Fitting a small helical binder to a Pontixanthobacter protein

A protein surface that mixes exposed backbone, hydrophobic side chains and charged groups poses a chemical problem: a binder has to cover the greasy parts without stranding polar groups away from water. The site used here, on the NTP transferase domain-containing protein from Pontixanthobacter, presented that mixture across strands, helices and loops.

The target sequence was: MPRASNPNICLAILAAGQSRRFGEADKLVQLLNGRMLGVHVAATLASLNVTSRMVITSAGDHPCADEWSSFGYGVAVNKNASQGLGTSVAMAAHVAMDFSADALLVCLADMPFVPVDHFERLIDTFQSNDGAAIIASYGGTTVSPPALFDKTLFAKLAEFDGNTGARNMLSSATRVLINPDLLADIDTPEQLRKANAGAGFRSD

The starting design, a 77-residue minibinder, was: MLTAKEQIKAELAKRKEEVLKVMPPEETDELFNNANRQLEAYTKRTSNEQKIRRFGETLFPYIGYQYRQAVKELAKQ

Folding the sequences together gives this model.
Amino acid sequence: MPRASNPNICLAILAAGQSRRFGEADKLVQLLNGRMLGVHVAATLASLNVTSRMVITSAGDHPCADEWSSFGYGVAVNKNASQGLGTSVAMAAHVAMDFSADALLVCLADMPFVPVDHFERLIDTFQSNDGAAIIASYGGTTVSPPALFDKTLFAKLAEFDGNTGARNMLSSATRVLINPDLLADIDTPEQLRKANAGAGFRSD
Amino acid sequence: MLTAKEQIKAELAKRKEEVLKVMPPEETDELFNNANRQLEAYTKRTSNEQKIRRFGETLFPYIGYQYRQAVKELAKQ
Repeated sequence: MPRASNPNICLAILAAGQSRRFGEADKLVQLLNGRMLGVHVAATLASLNVTSRMVITSAGDHPCADEWSSFGYGVAVNKNASQGLGTSVAMAAHVAMDFSADALLVCLADMPFVPVDHFERLIDTFQSNDGAAIIASYGGTTVSPPALFDKTLFAKLAEFDGNTGARNMLSSATRVLINPDLLADIDTPEQLRKANAGAGFRSD
Repeated sequence: MLTAKEQIKAELAKRKEEVLKVMPPEETDELFNNANRQLEAYTKRTSNEQKIRRFGETLFPYIGYQYRQAVKELAKQ
């Protein structure tokens, strides 16, 4: 039975992760197809039908910050980001409560290939399934972000710290199928180089 | 009559006064300078008053969160 109302959805892009495999360089400022990696998800989702938009970053003067703001995202600074991803999830949950959100939609800035249609399917699944508190992406092996959390979970998410991961919660999620190639993250310079080359160059 | 941008700036200034009561001045300046920079970046590309007003609404929940964290930190003294 579908939910009767248009839910208030808070979209949070997590962009405060460490770039240790890029050495001293911030991977989010590296170019993917001519655009900073950290901006791709924000640009893709600029037209998604959500009530509020946030990017969670480690610094307010991040090189992507003006682009994020220009697409209509509020930019939230998580000074505890080095303690782990759970601290960014906790901040997103706190902010979602202040928006009086019905749901929090979480995605990662280093997963640039997830199309807007998939996010729409996550939202549609939430609207049509009153019993599903967690909706998550599934490429065939494990559940992962992007994921949508019902407001009943916000207090629990807000307790997350550097030792707490959302992955344990995602195991019970309602799954939305997607081609696993679209869930690819970019963590290394080699992955970035392949992604730039893969725009049709590999065929001889 | 104030534009949407001027109304948001006025509200940010008002909130800054309240945040200063619970947060060190340097941290307060950083928080509100970042909020004003976001407003400037958005309004550089957008002149629509309704869109600007809606964007301003994204700034206030995060500021509210930071205010409450500062209050909690004071209580731990």

All structures were computed, and each effect on binding was judged from a model's assessment of the interface rather than measured. The binder met the target with its second and third helices, and each variant was built on the best design so far.

If Ala41Asp and Phe55Tyr were made together, the binder was predicted to bind far worse. On helix 2, Ala41 had rested against the target's Asp66, so the new aspartate brought like charges together. On helix 3, Tyr55 kept the contact with target Gly72 and added a hydrogen bond to the backbone of target Tyr73. Repulsion seemed the likelier culprit, although neither mutation was tested alone.

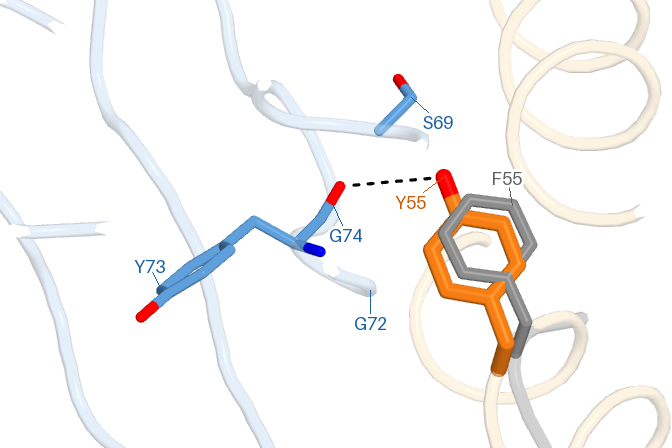
Phe55Tyr is shown near target Gly72 and Tyr73, with the old side chain gray, the new one orange and target residues blue. In every panel, a dashed line is a polar contact in that particular model; a bond that most other predictions lack is treated as absent in the text.

The Phe55Leu and Pro61Trp variant lost much of its predicted affinity. Phe55 had touched target Gly72, while Pro61, also on helix 3, had met target Asp98 and Phe99. The altered binder could not be placed reliably, leaving no new contacts to explain the loss.

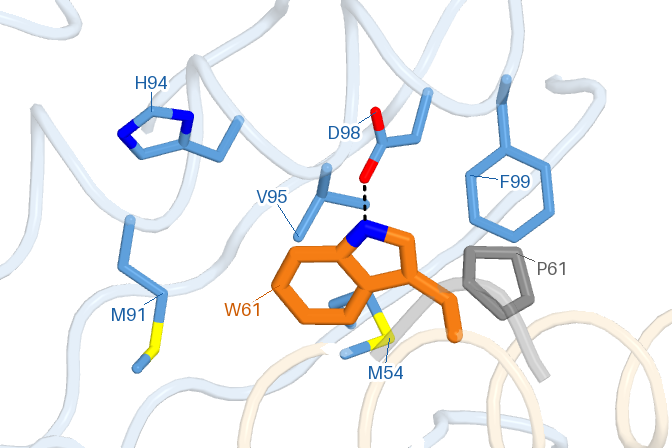
Pro61Trp is shown with target Val95, Asp98 and Phe99.

With Gln38Val and Tyr62Val in place, modelled binding was far weaker than for the starting design. Gln38 on helix 2 and Tyr62 on helix 3 had hydrogen-bonded to the target backbone at Val75 and Val77, respectively. Valine side chains cannot make such bonds, a plausible cause, but the new complex was too uncertain to confirm it.

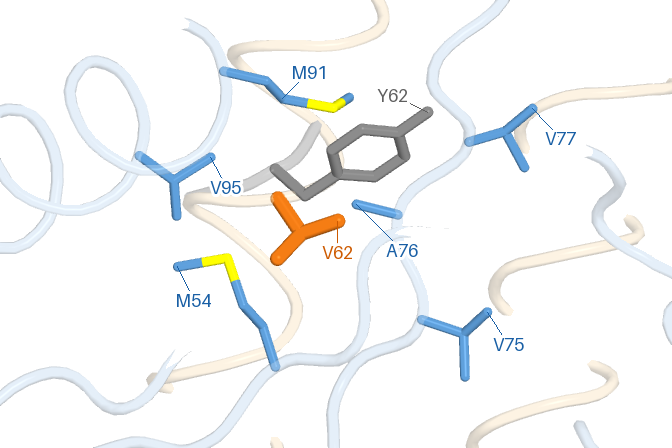
Tyr62Val is shown with target Ala76, Val77 and Met91.

If Arg45His was made, the binder was expected to bind about equally well. Histidine at this helix 2 position still touched target Ser70 but lacked arginine's hydrogen bond to it, suggesting that the bond contributed little. The starting design was kept.

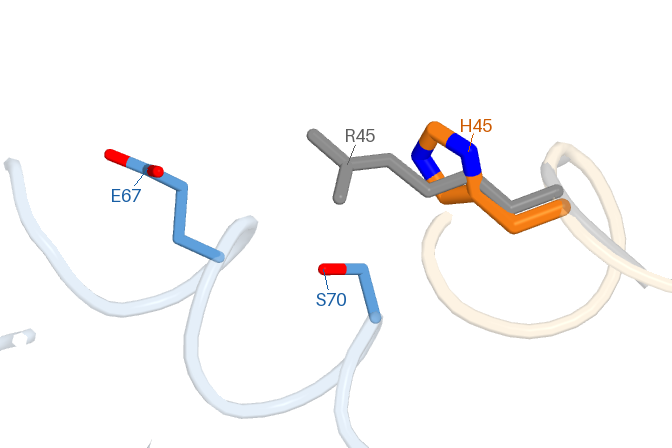
Arg45His is shown beside target Glu67 and Ser70.

The Ala41Ile variant roughly kept its predicted affinity and was not adopted. Isoleucine reached beyond target Asp66 to Ser69 and Ser70, and binder Thr58 met target Phe99. However, binder Tyr42 lost contact with those same serines, so gains and losses may have cancelled.

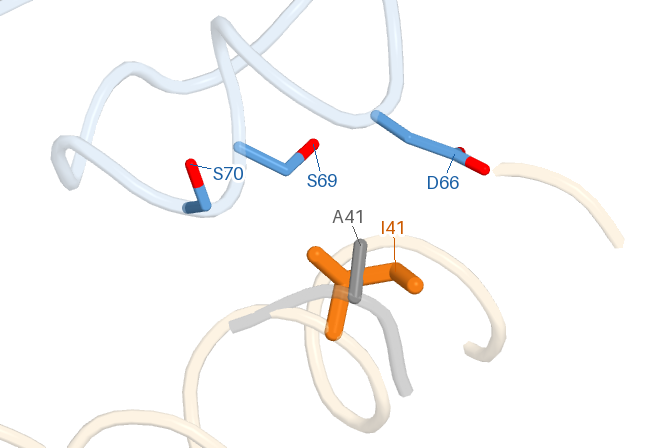
Ala41Ile is shown with target Asp66, Ser69 and Ser70.

With Tyr42Leu in place, computed binding was stronger, and this became the best design so far. The helix 2 tyrosine had lain against target Ser69, Ser70 and Gly72, which leucine only grazed. Meanwhile, binder Phe55 shifted from target Gly72 to Tyr73 and Gly74, and binder Gln66 gained a hydrogen bond to the backbone of target Val77. Removing a bulky ring may have let the neighboring helix settle against the target's strand.

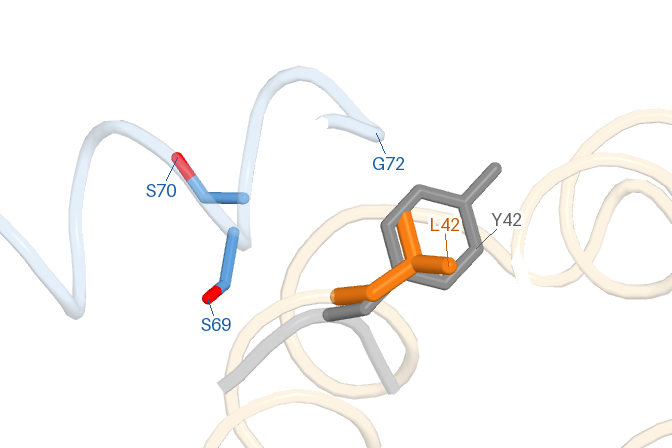
Tyr42Leu is shown with target Ser69, Ser70 and Gly72.

If Asn34His was added, the binder was predicted to bind far worse. Histidine on helix 2 preserved asparagine's contact with target Gly60, reached target Val75 and Val77, and hydrogen-bonded to the Val75 backbone. These apparent gains did not explain the result, a caution against judging a design by added contacts.

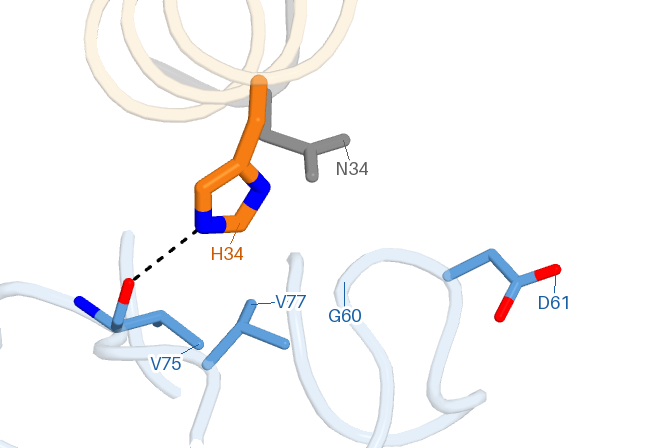
Asn34His is shown with target Gly60, Val75 and Val77.

The Ala41Ile and Arg45Lys variant gained predicted affinity, and both mutations were carried forward. Ile41 again extended from target Asp66 to Ser69 and Ser70. Lys45 stayed against target Ser70, giving up arginine's hydrogen bond there and its contact with target Phe71, while binder Leu42 closed onto target Gly72. Isoleucine may have fitted better now that Tyr42 was gone, but its contribution could not be separated from lysine's.

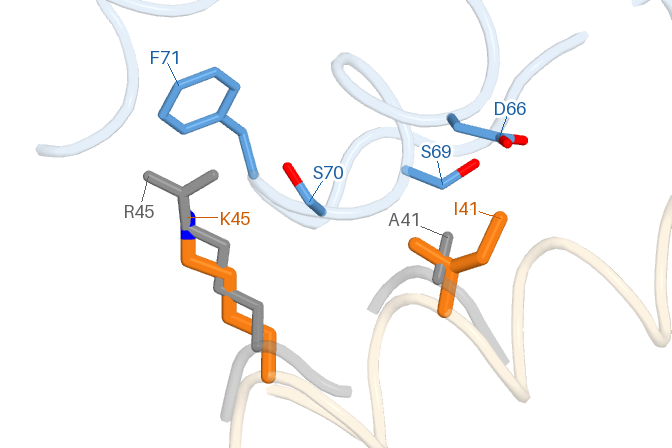
Ala41Ile and Arg45Lys are shown with target Asp66, Ser69, Ser70 and Phe71.

With Arg54Thr and Phe55Ile in place, modelled binding was far weaker than for the best design so far. On helix 3, Arg54 had only brushed target Val50 and Thr51, whereas Phe55 had covered target Tyr73 and Gly74. No trustworthy arrangement emerged for the variant. A flat ring suits the exposed backbone around glycine, so its removal was a reasonable, unproven suspect.

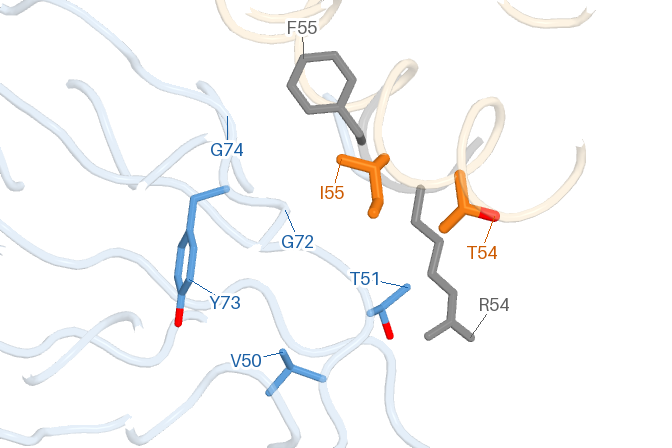
Arg54Thr and Phe55Ile are shown with target Val50, Thr51, Tyr73 and Gly74.

If Glu27Ile and Lys45Trp were made, the binder was expected to bind far worse. Glu27 on helix 2 had been marginally in reach of target Lys79, and isoleucine found no lasting partner. Trp45 touched target Ser70 as lysine had, while binder Tyr62 lost target Met91. Either lost charge attraction or tryptophan's bulk could have been responsible.

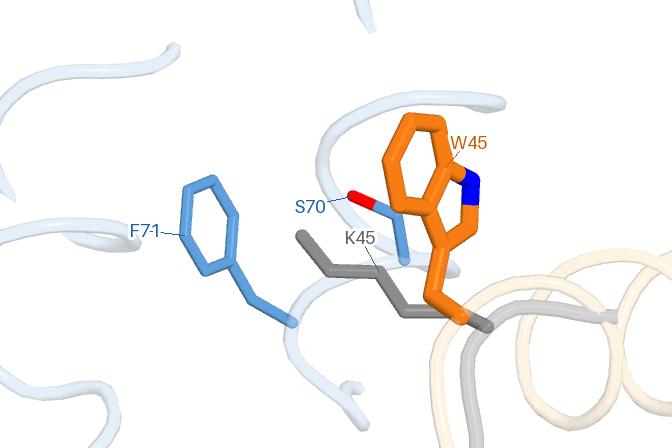
Lys45Trp is shown beside target Ser70 and Phe71.

The Lys51Ile and Thr58Arg variant suffered a large loss of predicted affinity. On helix 3, Lys51 had skimmed target Ser70, Phe71 and Gly72, and Thr58 had hydrogen-bonded to target Ser52. Arginine may have been too long for threonine's place, though the model offered no dependable complex in which to check.

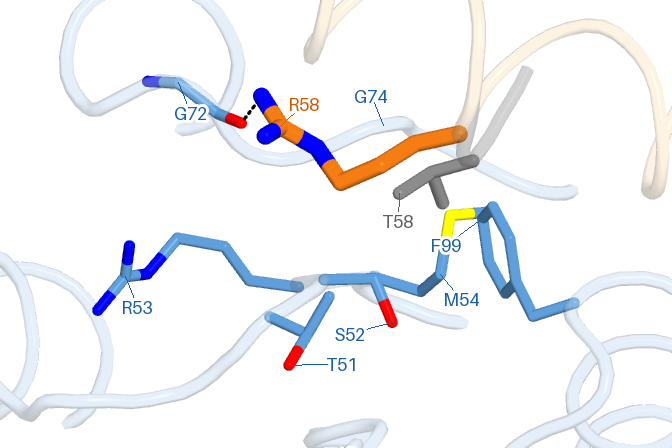
Thr58Arg is shown with target Ser52, Met54 and Phe99.

With Arg54Gln and Pro61Val in place, computed binding was about the same, and neither was retained. Gln54 remained at the fringe of target Val50 and Thr51. Val61 added target Val95 to proline's contacts with Asp98 and Phe99. Binder Phe55 and Thr58 gained target Gly72 and Phe99, respectively, but binder Tyr62 lost target Met91, perhaps offsetting the gains.

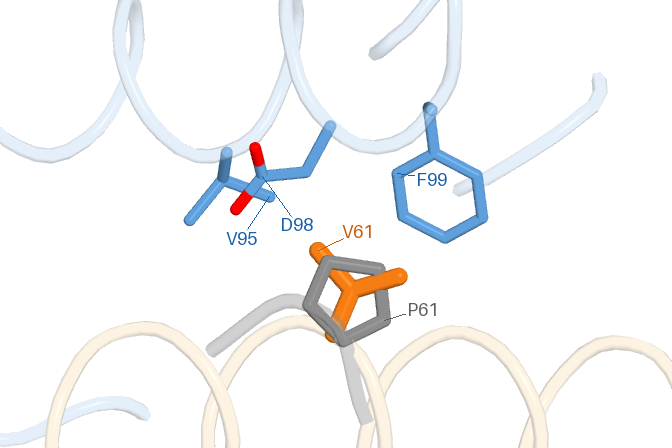
Pro61Val is shown with target Val95, Asp98 and Phe99.

If Glu57Gln and Pro61Phe were made, the binder was predicted to bind better, and both joined the best design so far. On helix 3, position 57 still met target Phe99 and position 61 still met target Asp98 and Phe99, while binder Thr58 also reached Phe99. Phenylalanine could have offered aromatic packing and a more regular helix, and glutamine removed a negative charge in the region of target Asp98. Neither effect was isolated.

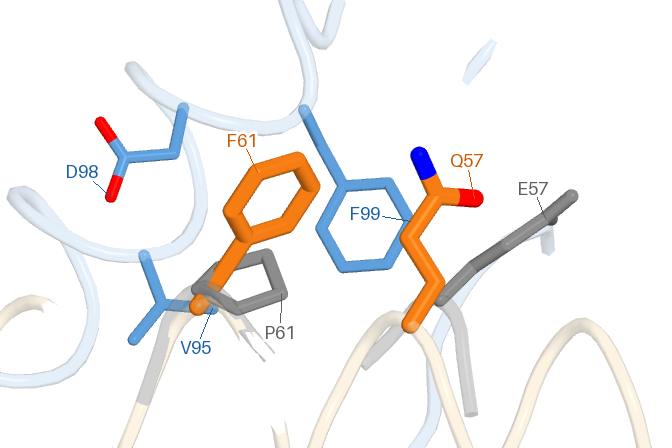
Glu57Gln and Pro61Phe are shown with target Val95, Asp98 and Phe99.

The Arg54Leu and Arg68Tyr variant kept about the same predicted affinity and was set aside. Leu54 lay against target Thr51, as arginine by then did. Farther along helix 3, Tyr68 traded a salt bridge with target Asp98 for contact with target His94, suggesting that the bridge was replaceable.

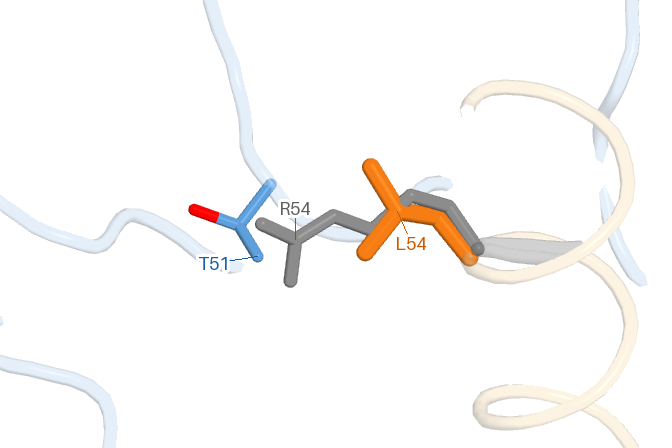
Arg54Leu is shown beside target Thr51.

With Gln57Met and Arg68Lys in place, modelled binding was about the same as for the best design so far, which stayed unchanged. Methionine maintained the contact with target Phe99 and lysine the salt bridge with target Asp98, so each apparently did its predecessor's job.

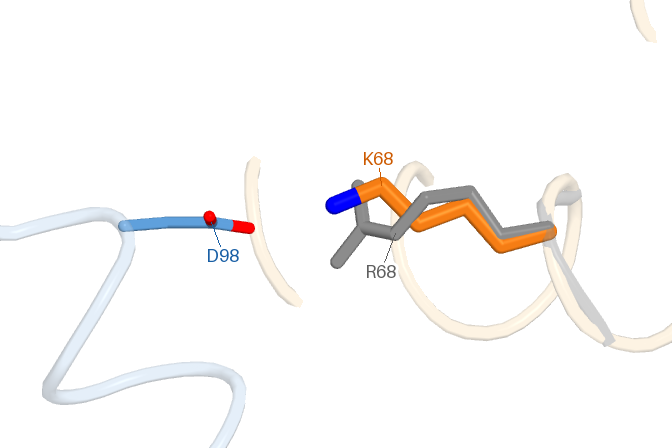
Arg68Lys is shown beside target Asp98.

The best design overall carried Ala41Ile, Tyr42Leu, Arg45Lys, Glu57Gln and Pro61Phe. It had a confidently modelled interface and was predicted to bind far better than the start.

Its sequence was: MLTAKEQIKAELAKRKEEVLKVMPPEETDELFNNANRQLEILTKKTSNEQKIRRFGQTLFFYIGYQYRQAVKELAKQ

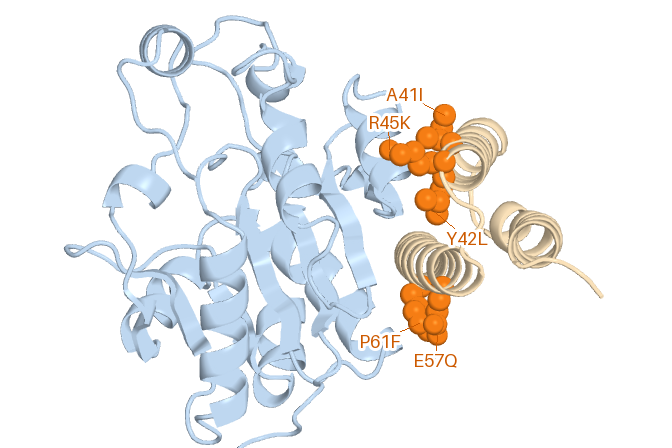
The final complex is shown with the target pale blue, the binder pale orange and side chains that differ from the start as orange spheres.

The predictions favored a binder that hydrogen-bonded to the target's strand backbone at Val75 and Val77, using binder Gln38, Tyr62 and Gln66. On helix 3, they favored Phe55 over the target's Gly72 to Gly74 stretch, a small polar Thr58 at target Ser52, neutral Gln57 with aromatic Phe61 at target Phe99, and the Tyr65 ring, never varied, on target Met91 and His94. On helix 2, they favored aliphatic Leu42, and Ile41 together with Lys45, while binder Glu27 and Arg37 paired with target Lys79 and Asp66. Binder positions 45, 54, 57 and 68 tolerated some variety.

The predictions argued against histidine at binder position 34. Less certainly, because these mutations came in pairs, they also argued against an acid facing target Asp66, valines at binder positions 38 and 62, replacing binder Phe55, and oversized binder residues such as Trp45, Arg58 and Trp61.